# A minibinder on a halobacterial phage repressor

The surface covered by this binder, on a phage repressor protein from Halobacteria, had three parts. A helical face presented a proline among basic side chains, a neighbouring helix end and loop offered aromatic and aliphatic groups beside exposed backbone, and a strand region carried a tyrosine near acidic residues.

Target sequence: MRPTPGWMTMTDLVILEFLNDYNLELAPKPLYRNLNRHGHDIGYSTVRGRLPELAEKGLLVKDSDGYYQLSDLGREYLTGDIDADELEDA

Starting binder, 70 residues: SRAELFAIAKALIEELRQYLSGETARRMLRNVEEVADSERDLEVQIPALRDVVEDARENAEERARKKRNQ

Computed backbone of the complex, before any changes:
């Protein structure tokens, strides 16, 4: 089981792992469609709402076109190179 | 084959240059290049890129419609 900071939801983990697993950069609607294509039953408004939060915490990077991808910090979290305590105050 | 899948992904990204910044398109190409040795990963990338193209086209058409109606 991966430790998570208190603010992180299960949806957040699904998003982070999905983008990492396939090295993807997606806008909210394509991300929603692909999460559901891969069996993650998550609503569009939920996905759209979590993306800015993950970017604010530094786990995703949002570009000028509104596309999100995993940041270096996000990769370090997913690999275990940093722990949940390091993300709690972000 | 991986080469054929990679060529498809590149073509989709080239289509995106019509709608997205050059910086975004170049970054997406690099992301695809990093997984080009994995047929499995390319098979996931391609449907995702098709969704991106469709979304970008829809957004561009909506912007154009609003401009015509002003």

All structures and effects described here were computed, and none was confirmed by experiment.

At the start, binder helix 3 ran from target Tyr22 across the helical face at Pro30. Helix 2 lay along target Asn23 and Glu25 and, together with the loop before it, reached Asp63, Asp65 and Tyr67 in the strand region. Each design was built on the best one so far, the current lead, and compared with it.

## Helix 3 and the target's helices

In the V52S variant, the binder's predicted hold on the target was stronger. Val52, in helix 3, had rested against target Pro30 and Tyr67, whereas serine only grazed these and Leu26. Binder Ala48 now also met target Leu26, suggesting that a compact, more polar residue let the helix settle differently. This design became the current lead.

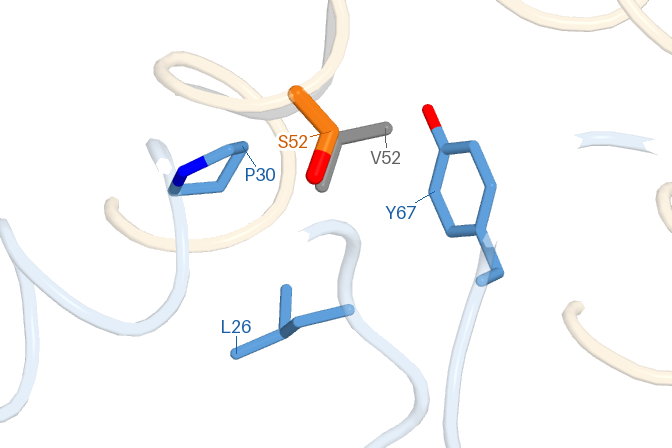
V52S, with the old side chain in gray, the new one in orange, and target Leu26, Pro30 and Tyr67 in blue. These views use one predicted model apiece and draw its polar contacts as dashes; a bond that most other predictions lack is treated as absent in the text.

Swapped into the current lead, D51A severely impaired predicted binding. Asp51 of helix 3 had lain against target Pro30 and Arg33, hydrogen bonded to Asn34 and formed a salt bridge with Arg37. Alanine kept only the Pro30 contact. A new backbone hydrogen bond from binder Ala48 to target Asn34 and a salt bridge from binder Glu54 to target Arg33 apparently could not replace a carboxylate in this basic patch.

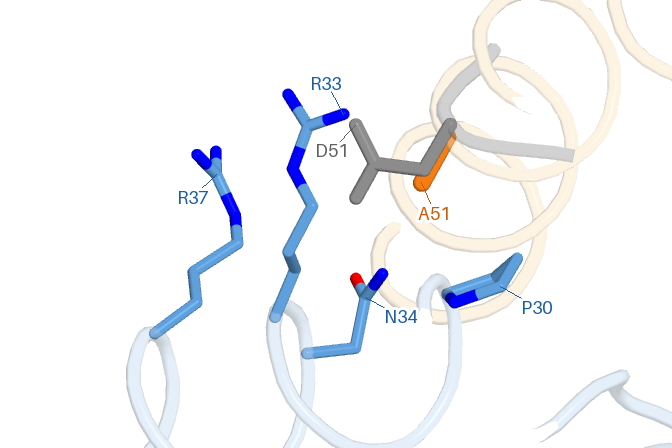
D51A beside target Pro30, Arg33, Asn34 and Arg37.

With V44Y, modelled binding weakened. Val44, early in helix 3, had nestled against target Tyr22 and His38. Tyrosine kept both partners, reached target Phe18 and hydrogen bonded to Tyr22, so the contacts alone did not explain the loss. Perhaps the site accommodated a compact hydrophobic group more easily than a large ring with a polar tip.

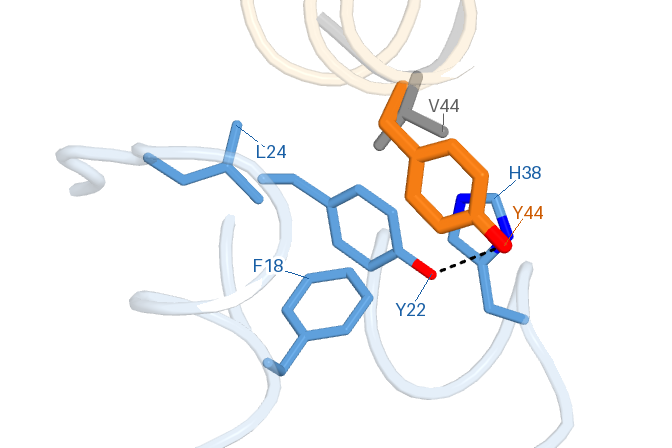
V44Y among target Phe18, Tyr22, Leu24 and His38.

## Around target Tyr67 and Pro30

The predicted grip of the L20R/R27A/D55P/A56I variant loosened sharply, and its position on the target became uncertain. In the current lead, loop residue Leu20 covered target Asp65 and Tyr67, while Arg27 of helix 2 paired with target Glu25 and Asp63. From helix 3, Asp55 met target Pro30 and Ala56 brushed target Tyr67. Charge, bulk and backbone flexibility all changed together, so no single replacement could be blamed.

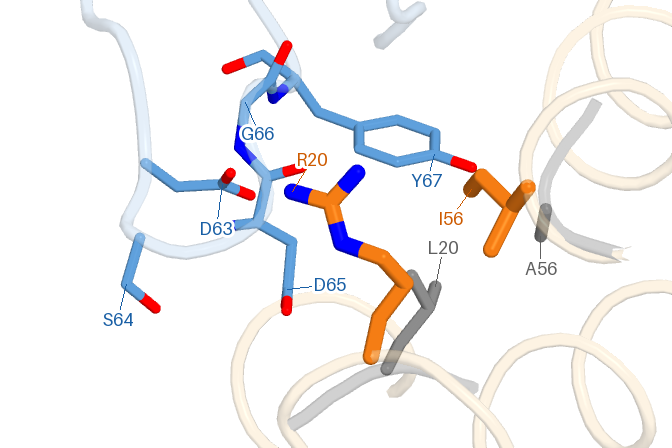
L20R and A56I laid onto the earlier design's pose, with target Asp63, Ser64, Asp65, Gly66 and Tyr67.

Taken alone, D55P was expected to bind less tightly than the current lead. Proline touched target Pro30 just as aspartate had, but binder Asn31 lost its backbone hydrogen bond to target Asn23, and binder Glu58 its salt bridge with target Lys29. Proline lacks the amide hydrogen that a helix uses, and it may have distorted helix 3. The loss was smaller than that of the combined design.

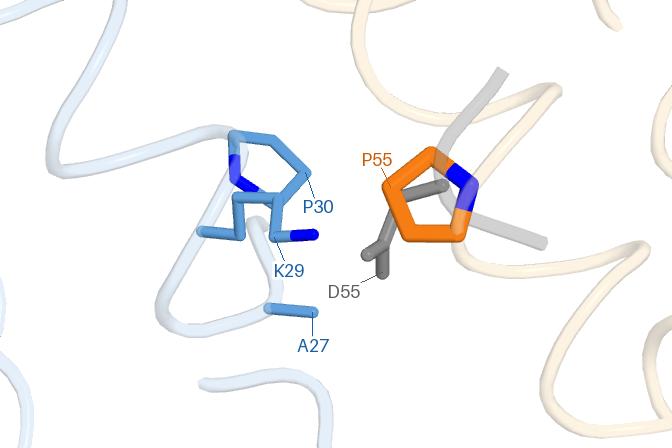
D55P near target Ala27, Lys29 and Pro30.

L16Q made what was predicted to be a far poorer binder than the current lead. Leu16 of helix 1 had only skimmed target Tyr67. Glutamine hydrogen bonded to that residue, and binder Asp41 came against target Tyr22, gains that did not account for the result. One possibility is that leucine supported the binder's own helical packing, a job poorly suited to a polar amide.

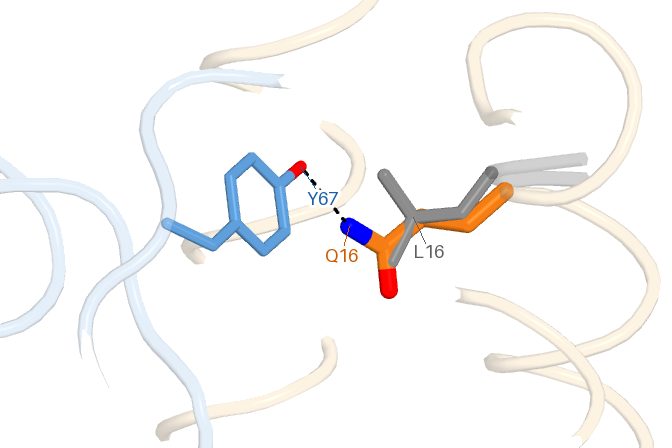
L16Q next to target Tyr67.

In the D51Y variant, the computed hold on the target was much weaker. The ring spread over target Pro30, Arg33, Asn34 and Arg37 but made neither the aspartate's hydrogen bond nor its salt bridge. Binder Glu54 again paired with target Arg33, while binder Ala48 left target Leu26. Since both a small and a large neutral residue fared badly, position 51 probably depended on the carboxylate itself.

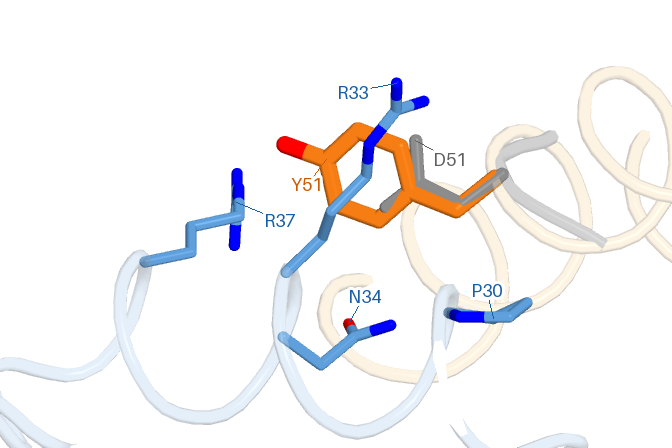
D51Y facing target Pro30, Arg33, Asn34 and Arg37.

## Target Tyr22 and the adjoining loop

Introduced into the current lead, D41K boosted predicted binding. Asp41, near the beginning of helix 3, had made only glancing contact with target Asp21 and Tyr22, whereas lysine lay against Tyr22. Its methylene chain suited an aromatic neighbour, and reversing the charge may have relieved repulsion from Asp21. The current lead now carried D41K/V52S.

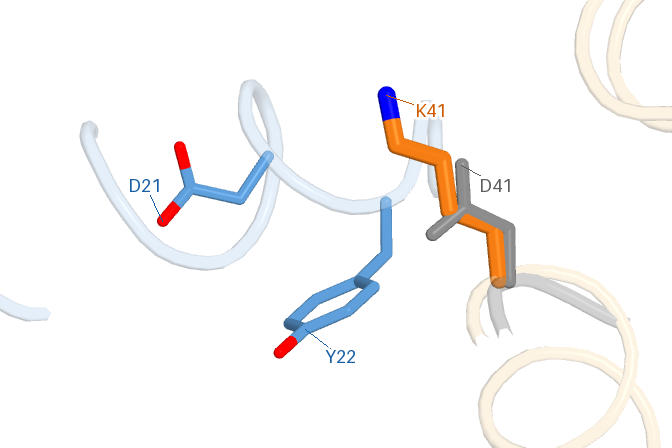
D41K alongside target Asp21 and Tyr22.

With R27N/N31E/Q45I/S52F, predicted binding fell steeply, and no reliable arrangement of the complex emerged. The design removed the binder's Arg27, which had bridged target Glu25 and Asp63, and its Asn31, which had engaged target Asn23. Isoleucine could not reproduce the hydrogen bonds from binder Gln45 to the target backbone at Tyr22 and Asn23, and Phe52 put a ring where serine had just reached the target. Lost polar pairing or crowding could each have contributed.

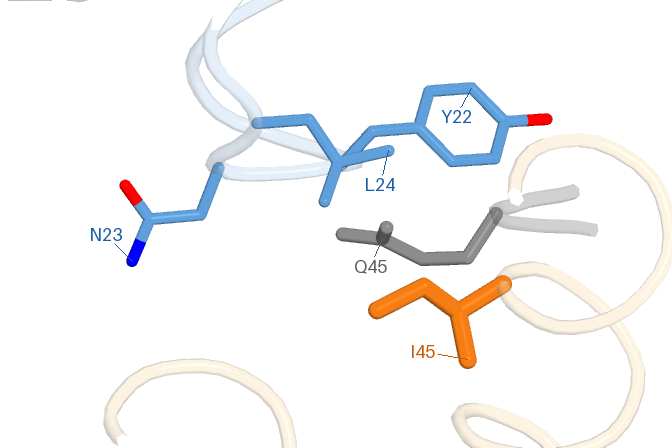
Q45I by target Tyr22, Asn23 and Leu24.

The modelled grip of the R27P/M28Y/N31F/A48I variant slackened greatly. In helix 2, Pro27 touched target Glu25 without the former salt bridges, Tyr28 exchanged methionine's contact with target Tyr67 for packing and a hydrogen bond at the Glu25 backbone, and Phe31 let go of target Asn23. In helix 3, Ile48 reached beyond target Leu26 to Phe18, Tyr22, Leu24 and Asn34. However, binder Glu34 and Gln45 lost their hydrogen bonds to target Asn23, and binder Pro47 left target Arg37. The added packing seemingly could not offset lost polar contacts and a proline within helix 2.

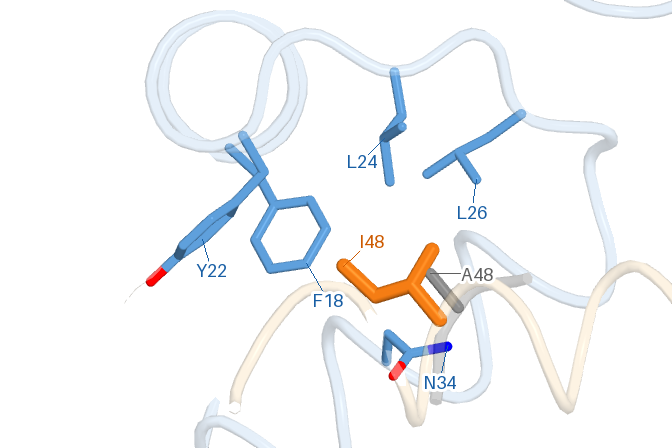
A48I amid target Phe18, Tyr22, Leu24, Leu26 and Asn34.

## The ends of the binder

On its own, R2P was expected to bind about as tightly as the current lead. Neither arginine nor proline made lasting contact with the target from the start of helix 1, and a helix's first turn usually tolerates proline. The replacement was not kept.

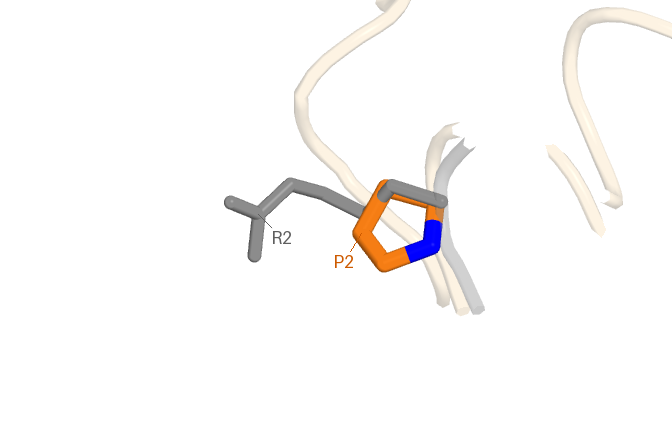
R2P, with no target residue close enough to be drawn.

R65K gave a binder predicted to be on par with the current lead. This position lay far along helix 3, where neither side chain steadily engaged the target, and the exchange preserved the positive charge. Arg65 stayed.

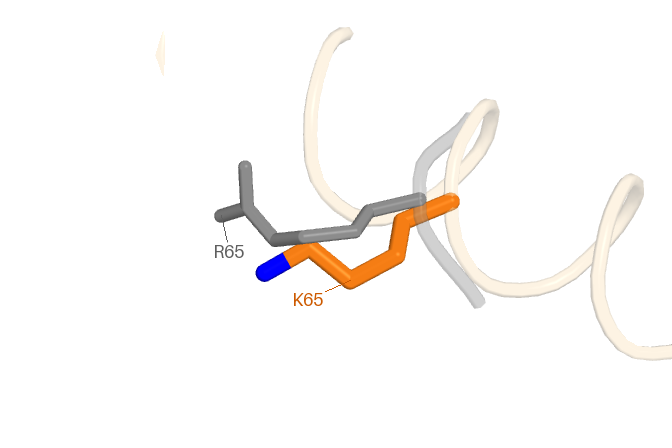
R65K, with no target residue within drawing distance.

## Along the target from Tyr22 to Glu25

In the Q45V variant, the predicted hold on the target was essentially unchanged. Valine kept the contact with target Leu24 but gave up glutamine's hydrogen bonds to the backbone of Tyr22 and Asn23, and binder Arg27 stopped packing against target Glu25. In possible compensation, binder Lys41 hydrogen bonded to the backbone of target Asp21, while binder Val44 and Ala48 reached target Phe18 and Leu24, respectively. The current lead retained Gln45.

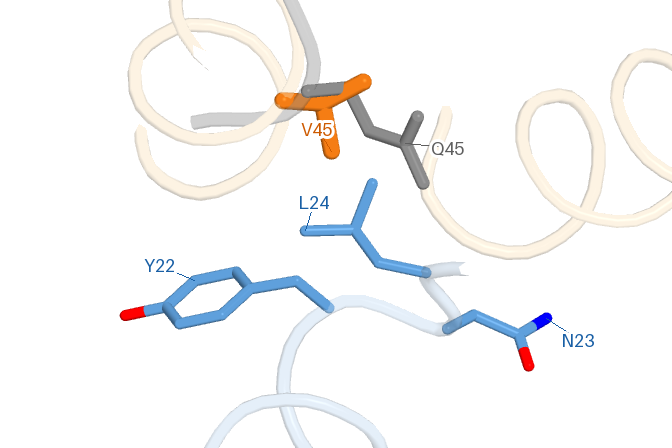
Q45V opposite target Tyr22, Asn23 and Leu24.

Swapped into the current lead, A25L/R27T/I46V/E58L strengthened predicted binding. Thr27 still touched target Glu25 but lacked arginine's salt bridges to Glu25 and Asp63, and Leu58 gave up the bridge to target Lys29. Binder positions 25 and 46 had no lasting target contact before or after, while binder Thr24 gained packing against target Tyr67. These contacts hardly explained the improvement. Exposed salt bridges often contribute little, and the binder's own packing may have benefited, but no replacement could be credited individually. All four were carried forward.

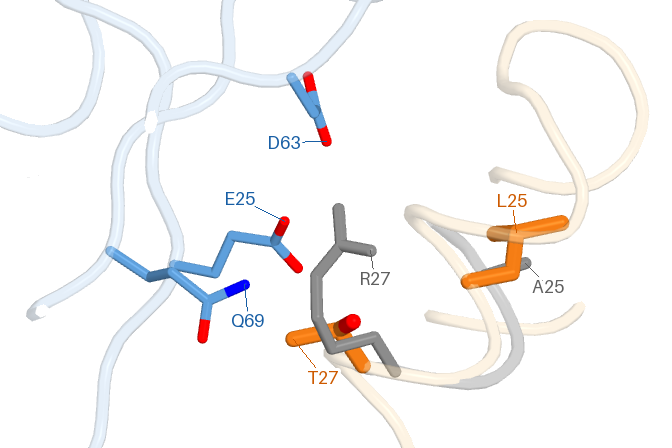
R27T and A25L with target Glu25, Asp63 and Gln69.

With V44Q, computed binding weakened drastically. Valine had sat against target Tyr22 and His38, but the glutamine design could not be placed on the target with any certainty. Burying an amide there may have been costly. Together with the tyrosine result, this suggested a preference for a small nonpolar side chain.

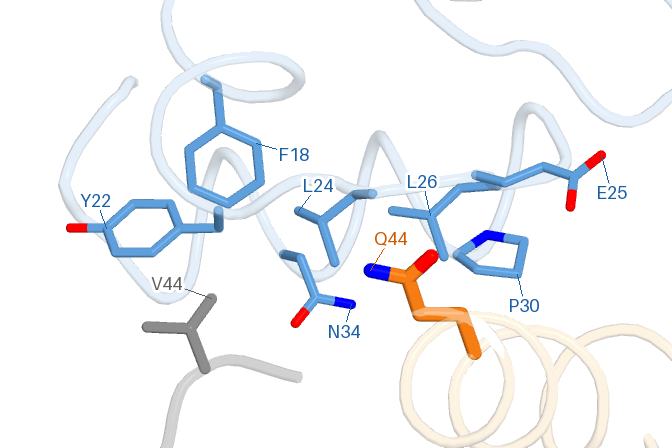
V44Q laid onto the earlier design's pose, with target residues including Phe18, Tyr22, Leu24 and Leu26.

## The strand region and its border

The predicted grip of the A56G variant neither tightened nor loosened. In this background, neither alanine nor glycine at this helix 3 position held a steady target contact, although binder Ser52 now settled against target Tyr67. The methyl group seemed to matter little, and the current lead stood.

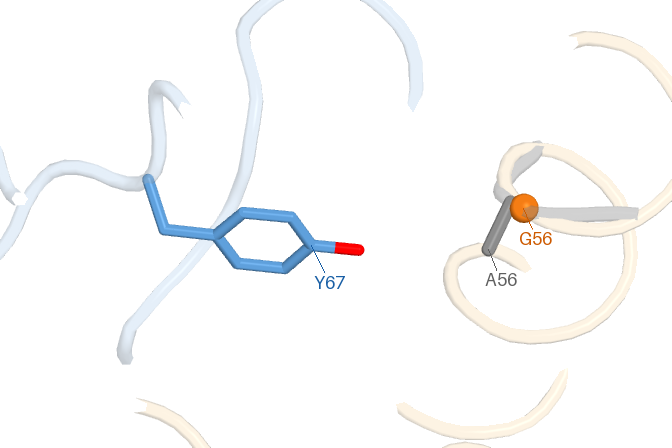
A56G near target Tyr67.

Taken as a whole, L16F/S21M/R40F/Q45S was expected to bind far less tightly than the current lead. Phe16, like leucine, only brushed target Tyr67. In the binder's loop, Met21 kept the backbone hydrogen bond to target Asp65 but replaced serine's side-chain bond with packing. Phe40 leaned on target Tyr22 more than arginine had, while Ser45 lost glutamine's bonds to the target backbone. Binder Thr24 and Thr27 also lost packing against target Tyr67 and Glu25, respectively, despite gains along helix 3. The missing hydrogen bonds may have mattered, though Q45V had shown that those at position 45 could be spared.

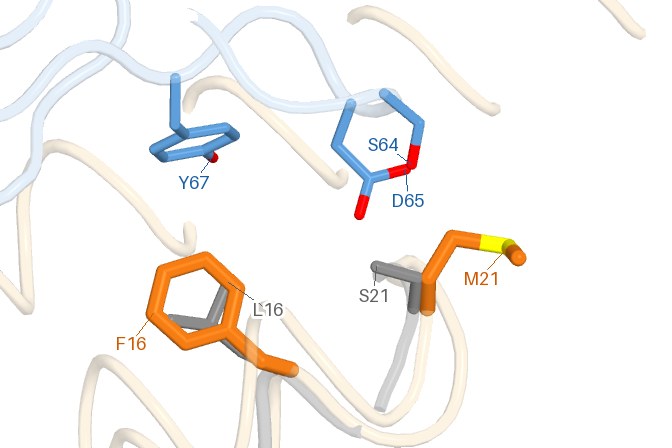
S21M and L16F with target Ser64, Asp65 and Tyr67.

S52T left the binder level with the current lead in predicted affinity. Threonine pressed on target Tyr67, which serine had only grazed, while binder Ala48 lost contact with target Leu26. Threonine is close to valine in size, so its tolerance hinted that polarity mattered here, although the two were examined in different backgrounds. Ser52 was retained.

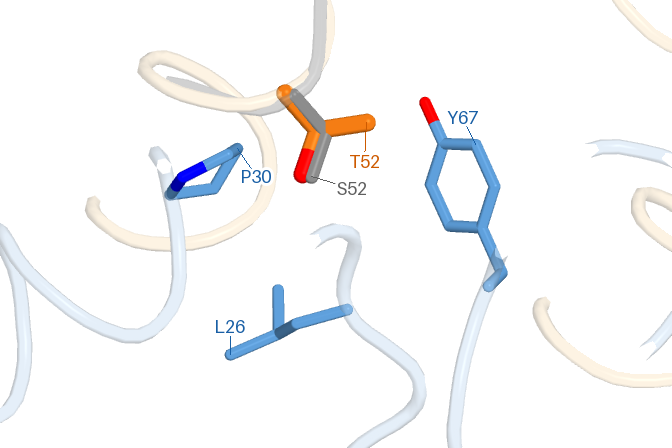
S52T beside target Leu26, Pro30 and Tyr67.

## The whole interface

The best design overall carried A25L/R27T/D41K/I46V/V52S/E58L. It was predicted to bind far better than the start, and its interface was modelled with confidence.

Final sequence: SRAELFAIAKALIEELRQYLSGETLRTMLRNVEEVADSERKLEVQVPALRDSVEDARLNAEERARKKRNQ

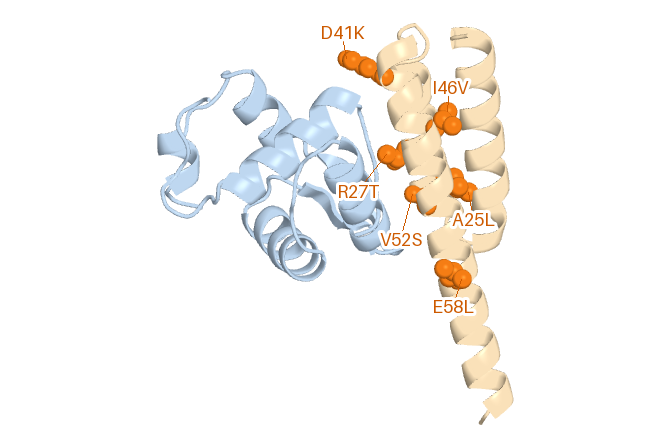
The final complex, with the target in pale blue, the binder in pale orange and side chains that differ from the start as orange spheres.

The predictions favored a binder anchored through helix 3. The clearest preferences were for aspartate at position 51, facing target Asn34 and Arg37, and for a compact hydrophobic valine at 44, against target Tyr22 and His38. Lysine did better than aspartate at 41, near target Asp21, and a small hydroxyl side chain suited 52. Position 45 accepted either glutamine or valine against target Leu24.

Elsewhere, the favored design kept binder Ser21 and Thr24 hydrogen bonded to the acidic strand region, Leu20 and Met28 against target Tyr67, and Asn31 and Glu34 on target Asn23, although none of these was tested alone. Leucine was strongly preferred to glutamine at binder position 16 despite its marginal contact, whereas the salt bridges from positions 27 and 58 were dispensable in the combination retained.

The predictions argued against removing the carboxylate at 51, putting a bulky or polar group at 44, or placing proline in the middle of helix 3. Extra contact was not enough by itself: the modelled target favored compact side chains matched to its local charge and polarity.